Substitutions in a minibinder directed at cytochrome c-551

The target was cytochrome c-551 from Halorhodospira halophila, a small haem-bearing electron carrier. The site on it consisted mainly of loops rich in alanine, glycine and proline, together with a few helical residues. All structures and binding effects described here were computed rather than measured, and they may be mistaken.

Target sequence: DGESIYINGTAPTCSSCHDRGVAGAPELNAPEDWADRPSSVDELVESTLAGKGAMPAYDGRADREDLVKAIEYMLSTL

Starting binder, 94 residues: SMSRRERENFEATMEALREILEALFGDLEEPKASEEEARRIVREAAKAMVKIAGRYMSERELEERFREAVEELPPKHAERLIEIFREALREILQ

The predicted pose of the binder on its target:
Amino acid sequence: DGESIYINGTAPTCSSCHDRGVAGAPELNAPEDWADRPSSVDELVESTLAGKGAMPAYDGRADREDLVKAIEYMLSTL
Amino acid sequence: SMSRRERENFEATMEALREILEALFGDLEEPKASEEEARRIVREAAKAMVKIAGRYMSERELEERFREAVEELPPKHAERLIEIFREALREILQ
Repeated sequence: DGESIYINGTAPTCSSCHDRGVAGAPELNAPEDWADRPSSVDELVESTLAGKGAMPAYDGRADREDLVKAIEYMLSTL
Repeated sequence: SMSRRERENFEATMEALREILEALFGDLEEPKASEEEARRIVREAAKAMVKIAGRYMSERELEERFREAVEELPPKHAERLIEIFREALREILQ
């Protein structure tokens, strides 16, 4: 469920940036990319809702619950 | 010239940018992002493009690649995004 949300459950997809770490996005499976970022799922969800850098604000375009699942999936790969 | 890895990173960046901007500005009547958000995203994209390819591509070449990324958007939105990109490049390259 989290993996499928990550792959294509949002528009734009999480995978479009996080698979390869483009434009400063922390890369999937790359623990060092996440070391300087909050480790809390709640803090990461809030950043995602608000938008950060090249990541658009997802408030209004994705449910918080879906973002939690996608973020938990991304963190599980570390 | 750019290495294969640098080219792949640049192309991945342009593809991601195209997807982001299509999600935000693909609808002529209902843009899904504010002017401020557009500026933030485009500035960060410009920084990423310069970081990867700035040693190899001129300002004009970088702009042409950005134009390609927005070419399928409604022209009104594409023109505004190109203006923002130009402003961002000048800030980055000054």

The binder's first helix lay against target Pro12, Thr13, Ser16 and Pro56, while its second followed the target loop from Gly51 to Ala57. Each trial modified the best design so far, termed the parent, and was compared with it.

Trial 1 combined Thr13Ala, Ile20Thr and Ala45Phe, and the variant was predicted to bind far more tightly than the parent. In the second helix, Ala45 had made no lasting contact, whereas Phe45 reached target Ala23 and Ala54, whose methyl groups offered a nonpolar surface. In the first helix, Thr20 kept isoleucine's contacts with target Pro12 and Pro56 using less bulk. Thr13 had grazed target Val22 and Ala23, and Ala13 grazed only the valine. Nearby, binder Ala16 settled on target Ser16, and binder Glu8 formed a salt bridge with target Arg20. Trimming one helix while filling a gap beside the other may have improved the fit, although the contributions could not be separated. All three substitutions were carried forward.

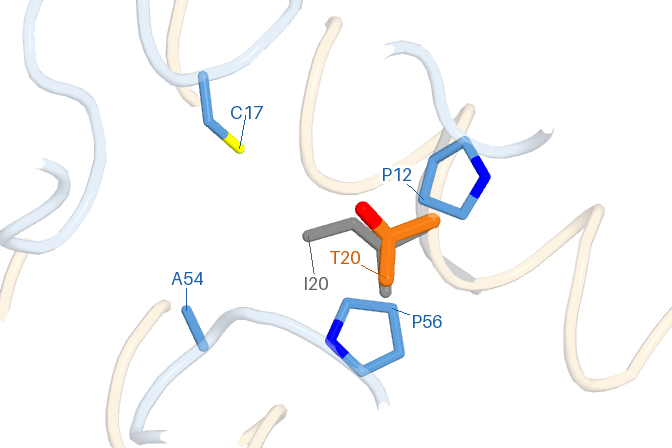
Ile20Thr is shown with the old side chain in gray, the new one in orange, and target Pro12, Cys17, Ala54 and Pro56 in blue. Here and below, any dashes link polar atoms that lie close in one sampled model; the text counts only contacts that most of the models share.

Trial 2 introduced Asn9Gly, Ile41Ala and Glu44Ser, which in terms of predicted binding were a large step backward. Gly9 lost asparagine's hydrogen bond to target Arg20. Ile41 had rested on target Ala54 and Pro56, but alanine only skimmed the loop, and Ser44 kept target Ala54 while losing Gly53. The shorter side chains probably left this loop poorly covered, and glycine may also have weakened the first helix.

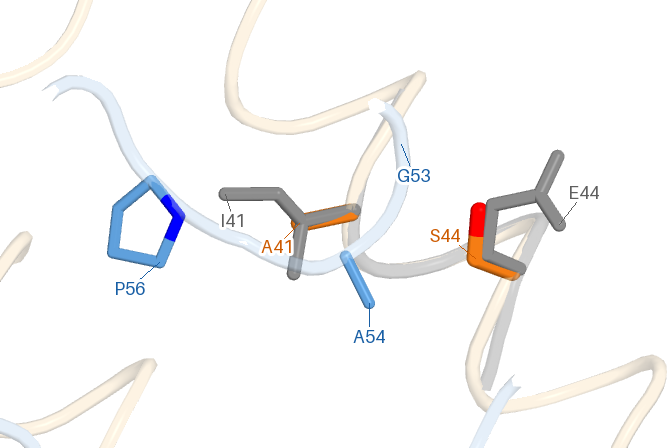
Glu44Ser and Ile41Ala are shown beside target Gly53, Ala54 and Pro56.

In trial 3, with Ala13Val, Thr20Ile and Arg60Glu, the modelled strength of binding fell. Val13 pressed on target Val22, which alanine had only brushed, while Ile20 held target Pro12 but not Pro56. Position 60, in the third helix, made no stable contact in either form. Binder Glu8 lost its salt bridge, suggesting that the extra bulk had shifted the first helix.

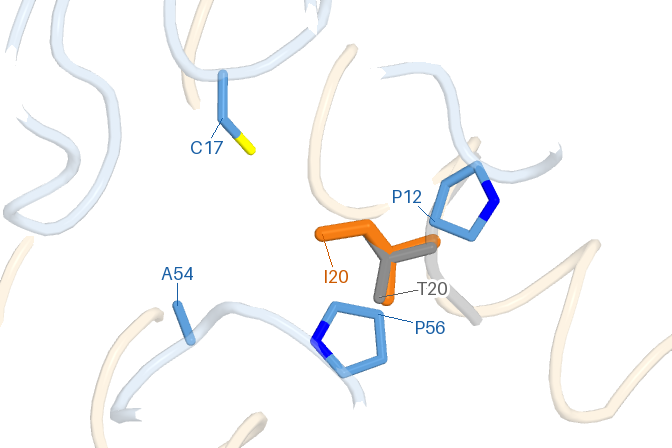
Thr20Ile is shown with target Pro12, Cys17, Ala54 and Pro56.

With Asn9Asp, Val42Ile and Val70Ala installed in trial 4, the design was expected to be a slightly superior binder. Aspartate, similar in size to asparagine but negatively charged, turned the hydrogen bond with target Arg20 into a salt bridge, although binder Arg5 now placed a like charge close by. Positions 42 and 70 did not engage the target, so the charge pair was a plausible but unproven cause. This variant became the parent.

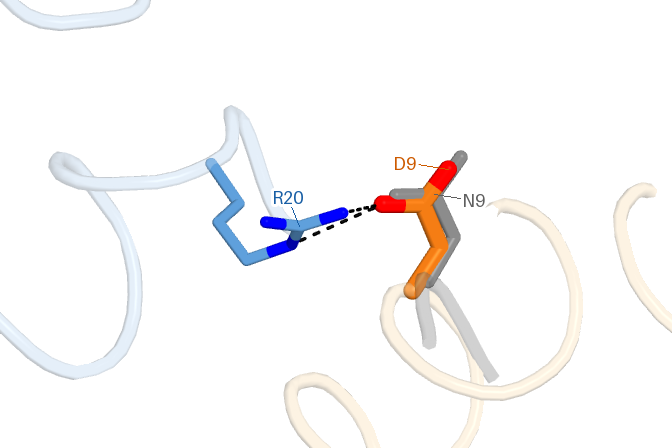
Asn9Asp is shown beside target Arg20.

Trial 5 tested Ala13Val, Glu22Met and Arg60Glu, a form predicted to perform worse against the target than the parent. Neither position 22 nor position 60 had a regular partner on the target before or after. Val13 again bore on target Val22, while binder Glu8 lost its salt bridge and binder Thr20 left target Pro56. The recurrence pointed to crowding at position 13, where an added contact may have come at the expense of others.

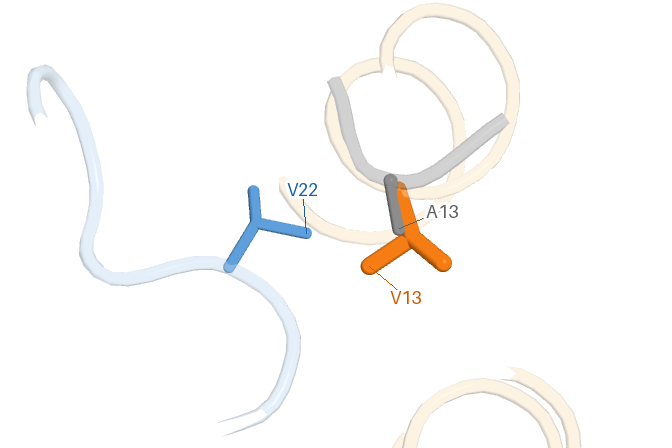
Ala13Val is shown beside target Val22.

The mutant of trial 6, carrying Ala16Ile, Lys32Gln and Arg40Tyr, looked like a large setback for predicted binding. It could not be placed reliably on the target, so only the former contacts were informative. Binder Arg40 had lain along target Lys52 and Gly53 and hydrogen-bonded to the backbone of Gly53 and Met55, an arrangement that tyrosine's single hydroxyl could hardly reproduce. Binder Ala16 had sat against target Ser16, perhaps with no room for isoleucine. Binder Lys32 had bonded to target Arg61 through its own backbone, making its side chain a less likely cause.

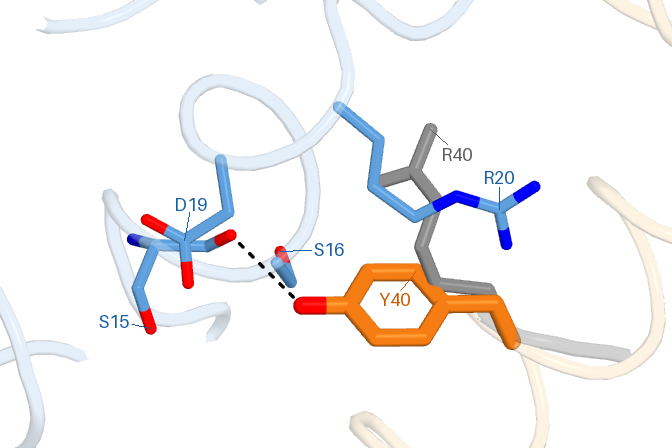
Arg40Tyr is shown with the old binder laid onto the new pose, near target Ser15, Ser16, Asp19 and Arg20.

Trial 7 brought in Leu28Ser, Met57Leu and Lys76Phe, and binding was computed to be on par with the parent. None of these positions, two in loops and one in the fourth helix, engaged the target with either side chain. Contacts along the first helix shifted with no evident net effect, and the parent was retained.

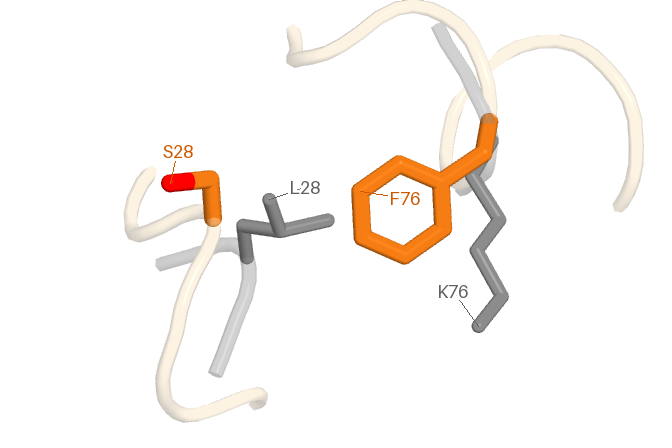
Leu28Ser and Lys76Phe are shown, with no target residue close enough to draw.

In trial 8, Asp9Gln, Thr20Leu and Glu37Met were neither a gain nor a loss in predicted binding. Gln9 gave up the salt bridge to target Arg20, and Leu20 touched target Pro12 but no longer Pro56. Met37 exchanged glutamate's hydrogen bond to the backbone of target Ala57 for nonpolar contact with Pro56 and Ala57. That packing may have offset the losses, or each change may have mattered little. None was kept.

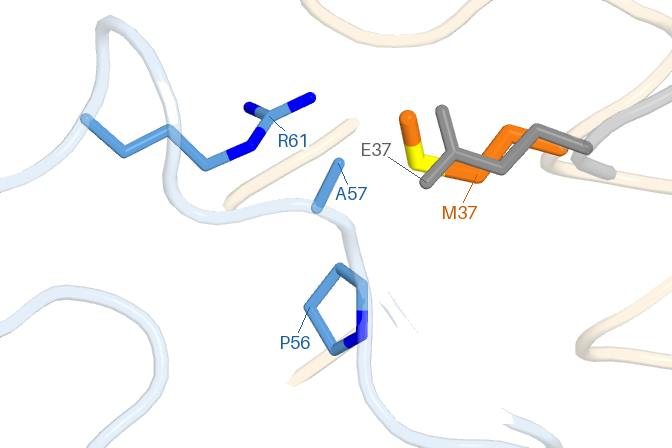
Glu37Met is shown with target Pro56, Ala57 and Arg61.

For the Ala16Met, Ala23Leu and Ile41Trp variant of trial 9, the expected strength of binding dropped sharply. No trustworthy bound arrangement emerged. In the parent, the two alanines had fitted against target Ser16 and Ala11, respectively, and Ile41 against target Ala54 and Pro56. Enlarging three residues already in contact probably held the surfaces apart.

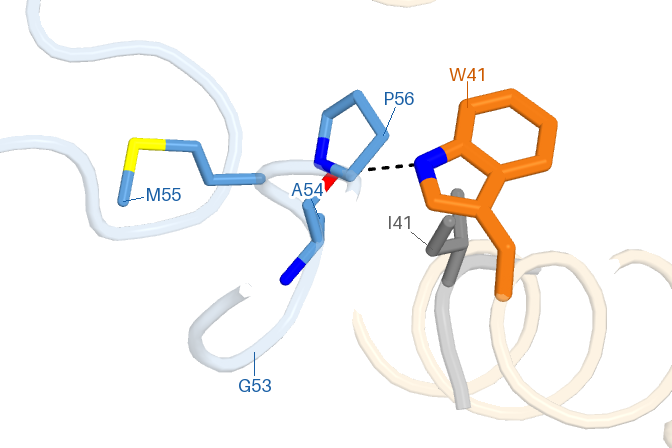
Ile41Trp is shown with target Gly53, Ala54, Met55 and Pro56.

With Arg60Glu alone, trial 10 gave a binder predicted to be equivalent to the parent. Neither side chain engaged the target, and the substitution was not adopted. Its neutrality implied that the losses in trials 3 and 5 arose from the accompanying substitutions, of which Ala13Val was common to both.

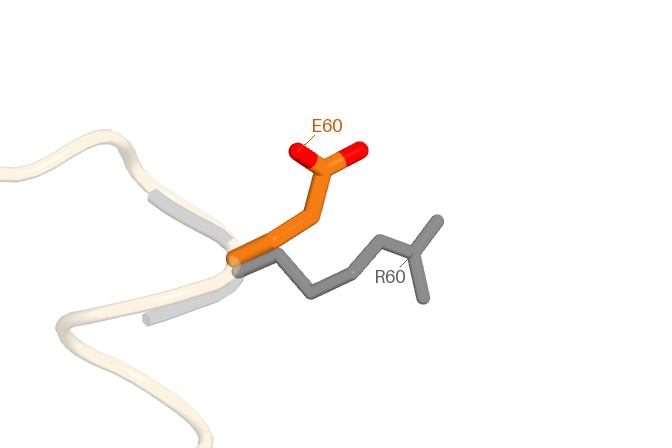
Arg60Glu is shown, with no target residue within drawing range.

Trial 11 combined Phe45Leu, Ala70Val and Lys76Glu, and this form was modelled as performing on a par with the parent. Leu45 kept the contact with target Ala54 but not that with target Ala23, while positions 70 and 76 stayed outside the interface. A sizeable aliphatic residue thus seemed able to stand in for the aromatic ring. The parent remained unchanged.

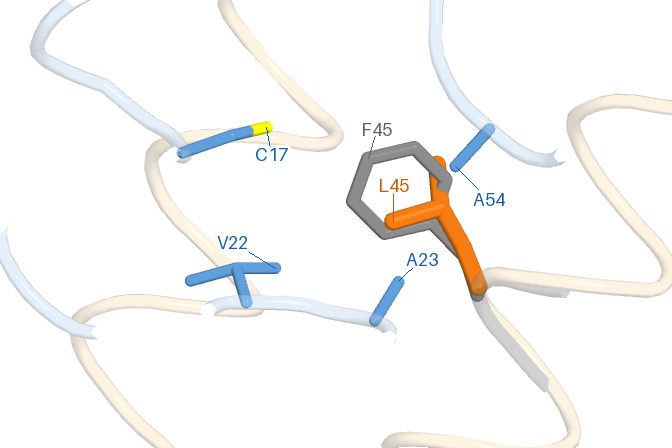
Phe45Leu is shown with target Cys17, Val22, Ala23 and Ala54.

The Glu15Asn mutant of trial 12 looked like a slight improvement in predicted binding. It removed a negative charge from the first helix, but neither side chain consistently touched the target, so the contacts did not explain the result. The substitution was carried forward.

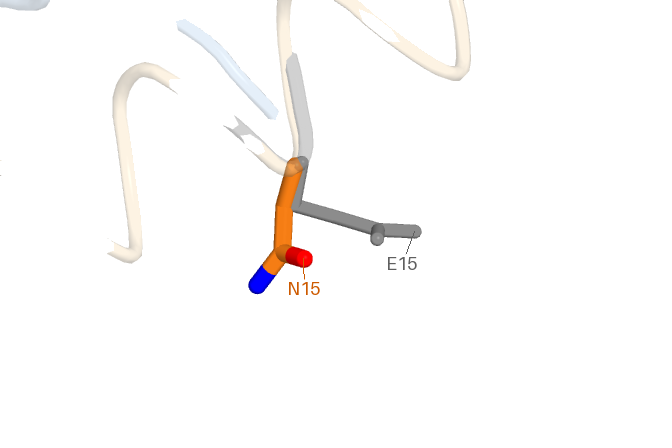
Glu15Asn is shown, with no target residue near enough to include.

Trial 13 introduced Arg5Asp, Glu19Trp and Lys32Gln, and the variant was predicted to bind more loosely than the parent. Glu19 had hydrogen-bonded to both the backbone and the side chain of target Thr13, whereas tryptophan, lacking the carboxylate, merely grazed target Pro12. Asp5 removed the like charge near target Arg20 without forming a salt bridge, and Gln32 preserved the backbone bond to target Arg61. Loss of the Glu19 bonds was therefore the likeliest cause.

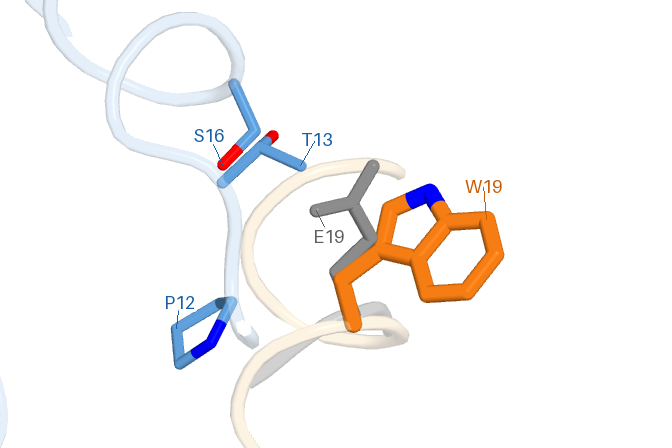
Glu19Trp is shown with target Pro12, Thr13 and Ser16.

In trial 14, Glu8Ala, Ala13Trp and Glu37Ser amounted to a large step backward in computed binding. Position 8 only brushed target Arg20 in both parent and variant. Trp13 set a bulky ring against target Val22, and Ser37 lost the hydrogen bond to target Ala57 without the packing that methionine had supplied. Binder Thr20 and Arg40 also lost contact with target Pro56 and Lys52, respectively. Crowding at position 13 and lost reach at position 37 may both have contributed.

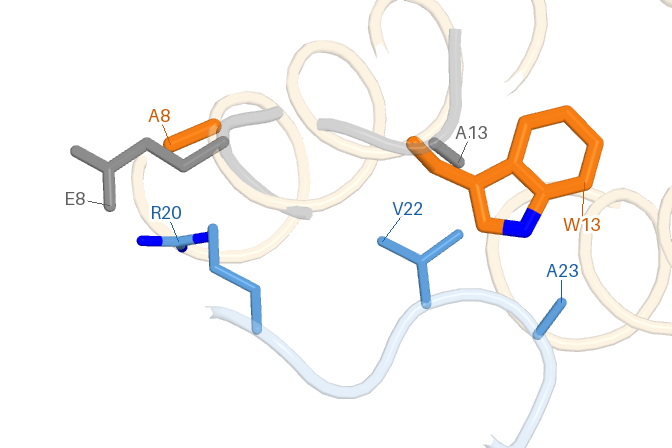
Ala13Trp and Glu8Ala are shown with target Arg20, Val22 and Ala23.

For trial 15, with Thr20Ile, Glu29Pro and Pro74Phe, predicted affinity shrank greatly. Ile20 touched target Pro12 and Pro56 as threonine had, but binder Leu24 left target Pro56 and binder Lys32 lost its bond to target Arg61. Loop positions 29 and 74 had no steady partners before or after, yet adding or removing proline alters backbone freedom. Reshaped loops were thus as plausible a cause as the larger residue at position 20.

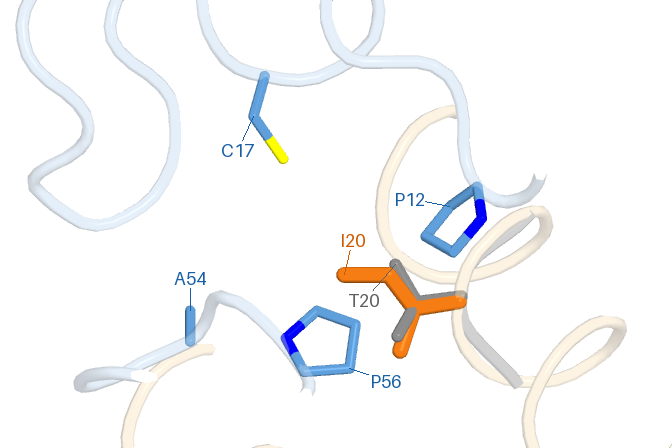
Thr20Ile is shown among target Pro12, Cys17, Ala54 and Pro56.

With Arg60Glu, Glu72Asp and Lys76Arg in trial 16, the design was expected to be an equivalent binder. All three positions lay outside the interface, the contacts did not change, and the parent was kept.

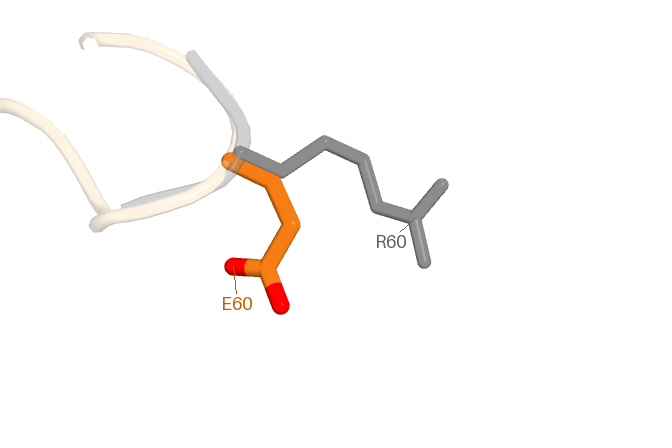
Arg60Glu is shown without target residues, none being close enough to draw.

The best design overall was that of trial 12, predicted to bind far better than the starting binder, with moderate confidence in its modelled interface. It carried Asn9Asp, Thr13Ala, Glu15Asn, Ile20Thr, Val42Ile, Ala45Phe and Val70Ala.

Final sequence: SMSRREREDFEAAMNALRETLEALFGDLEEPKASEEEARRIIREFAKAMVKIAGRYMSERELEERFREAAEELPPKHAERLIEIFREALREILQ

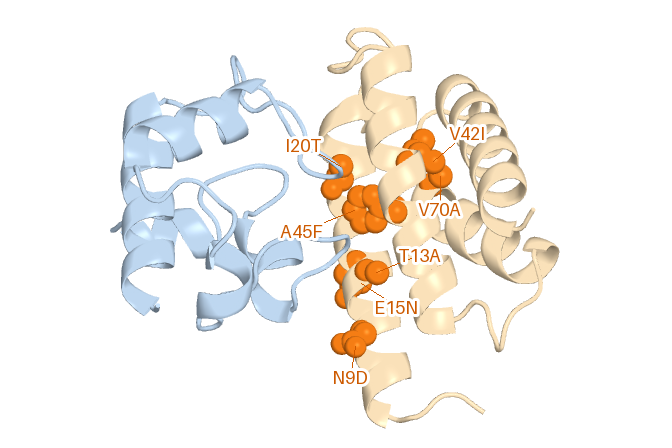
The whole final complex is shown with the target in pale blue, the binder in pale orange, and side chains that differ from the start as orange spheres.

Although most substitutions were tested in groups, the predictions favored a recognizable pattern. On the binder's first helix, they favored alanine at positions 13, 16 and 23, a compact threonine at 20 against target Pro12 and Pro56, and a glutamate at 19 to hydrogen-bond with target Thr13. Aspartate at 9, opposite target Arg20, appeared helpful but dispensable. On the second helix, they favored Arg40 for bonding to the target's loop backbone, Ile41 and Glu44 for covering that loop, and phenylalanine or leucine at 45 against target Ala54. Position 37 seemed to need a side chain long enough to reach target Ala57, whether glutamate or methionine. The changes to avoid were added bulk at the three alanines, aromatic replacements at 19, 40 or 41, shortened side chains at 37, 41 or 44, and possibly proline changes in the binder's loops.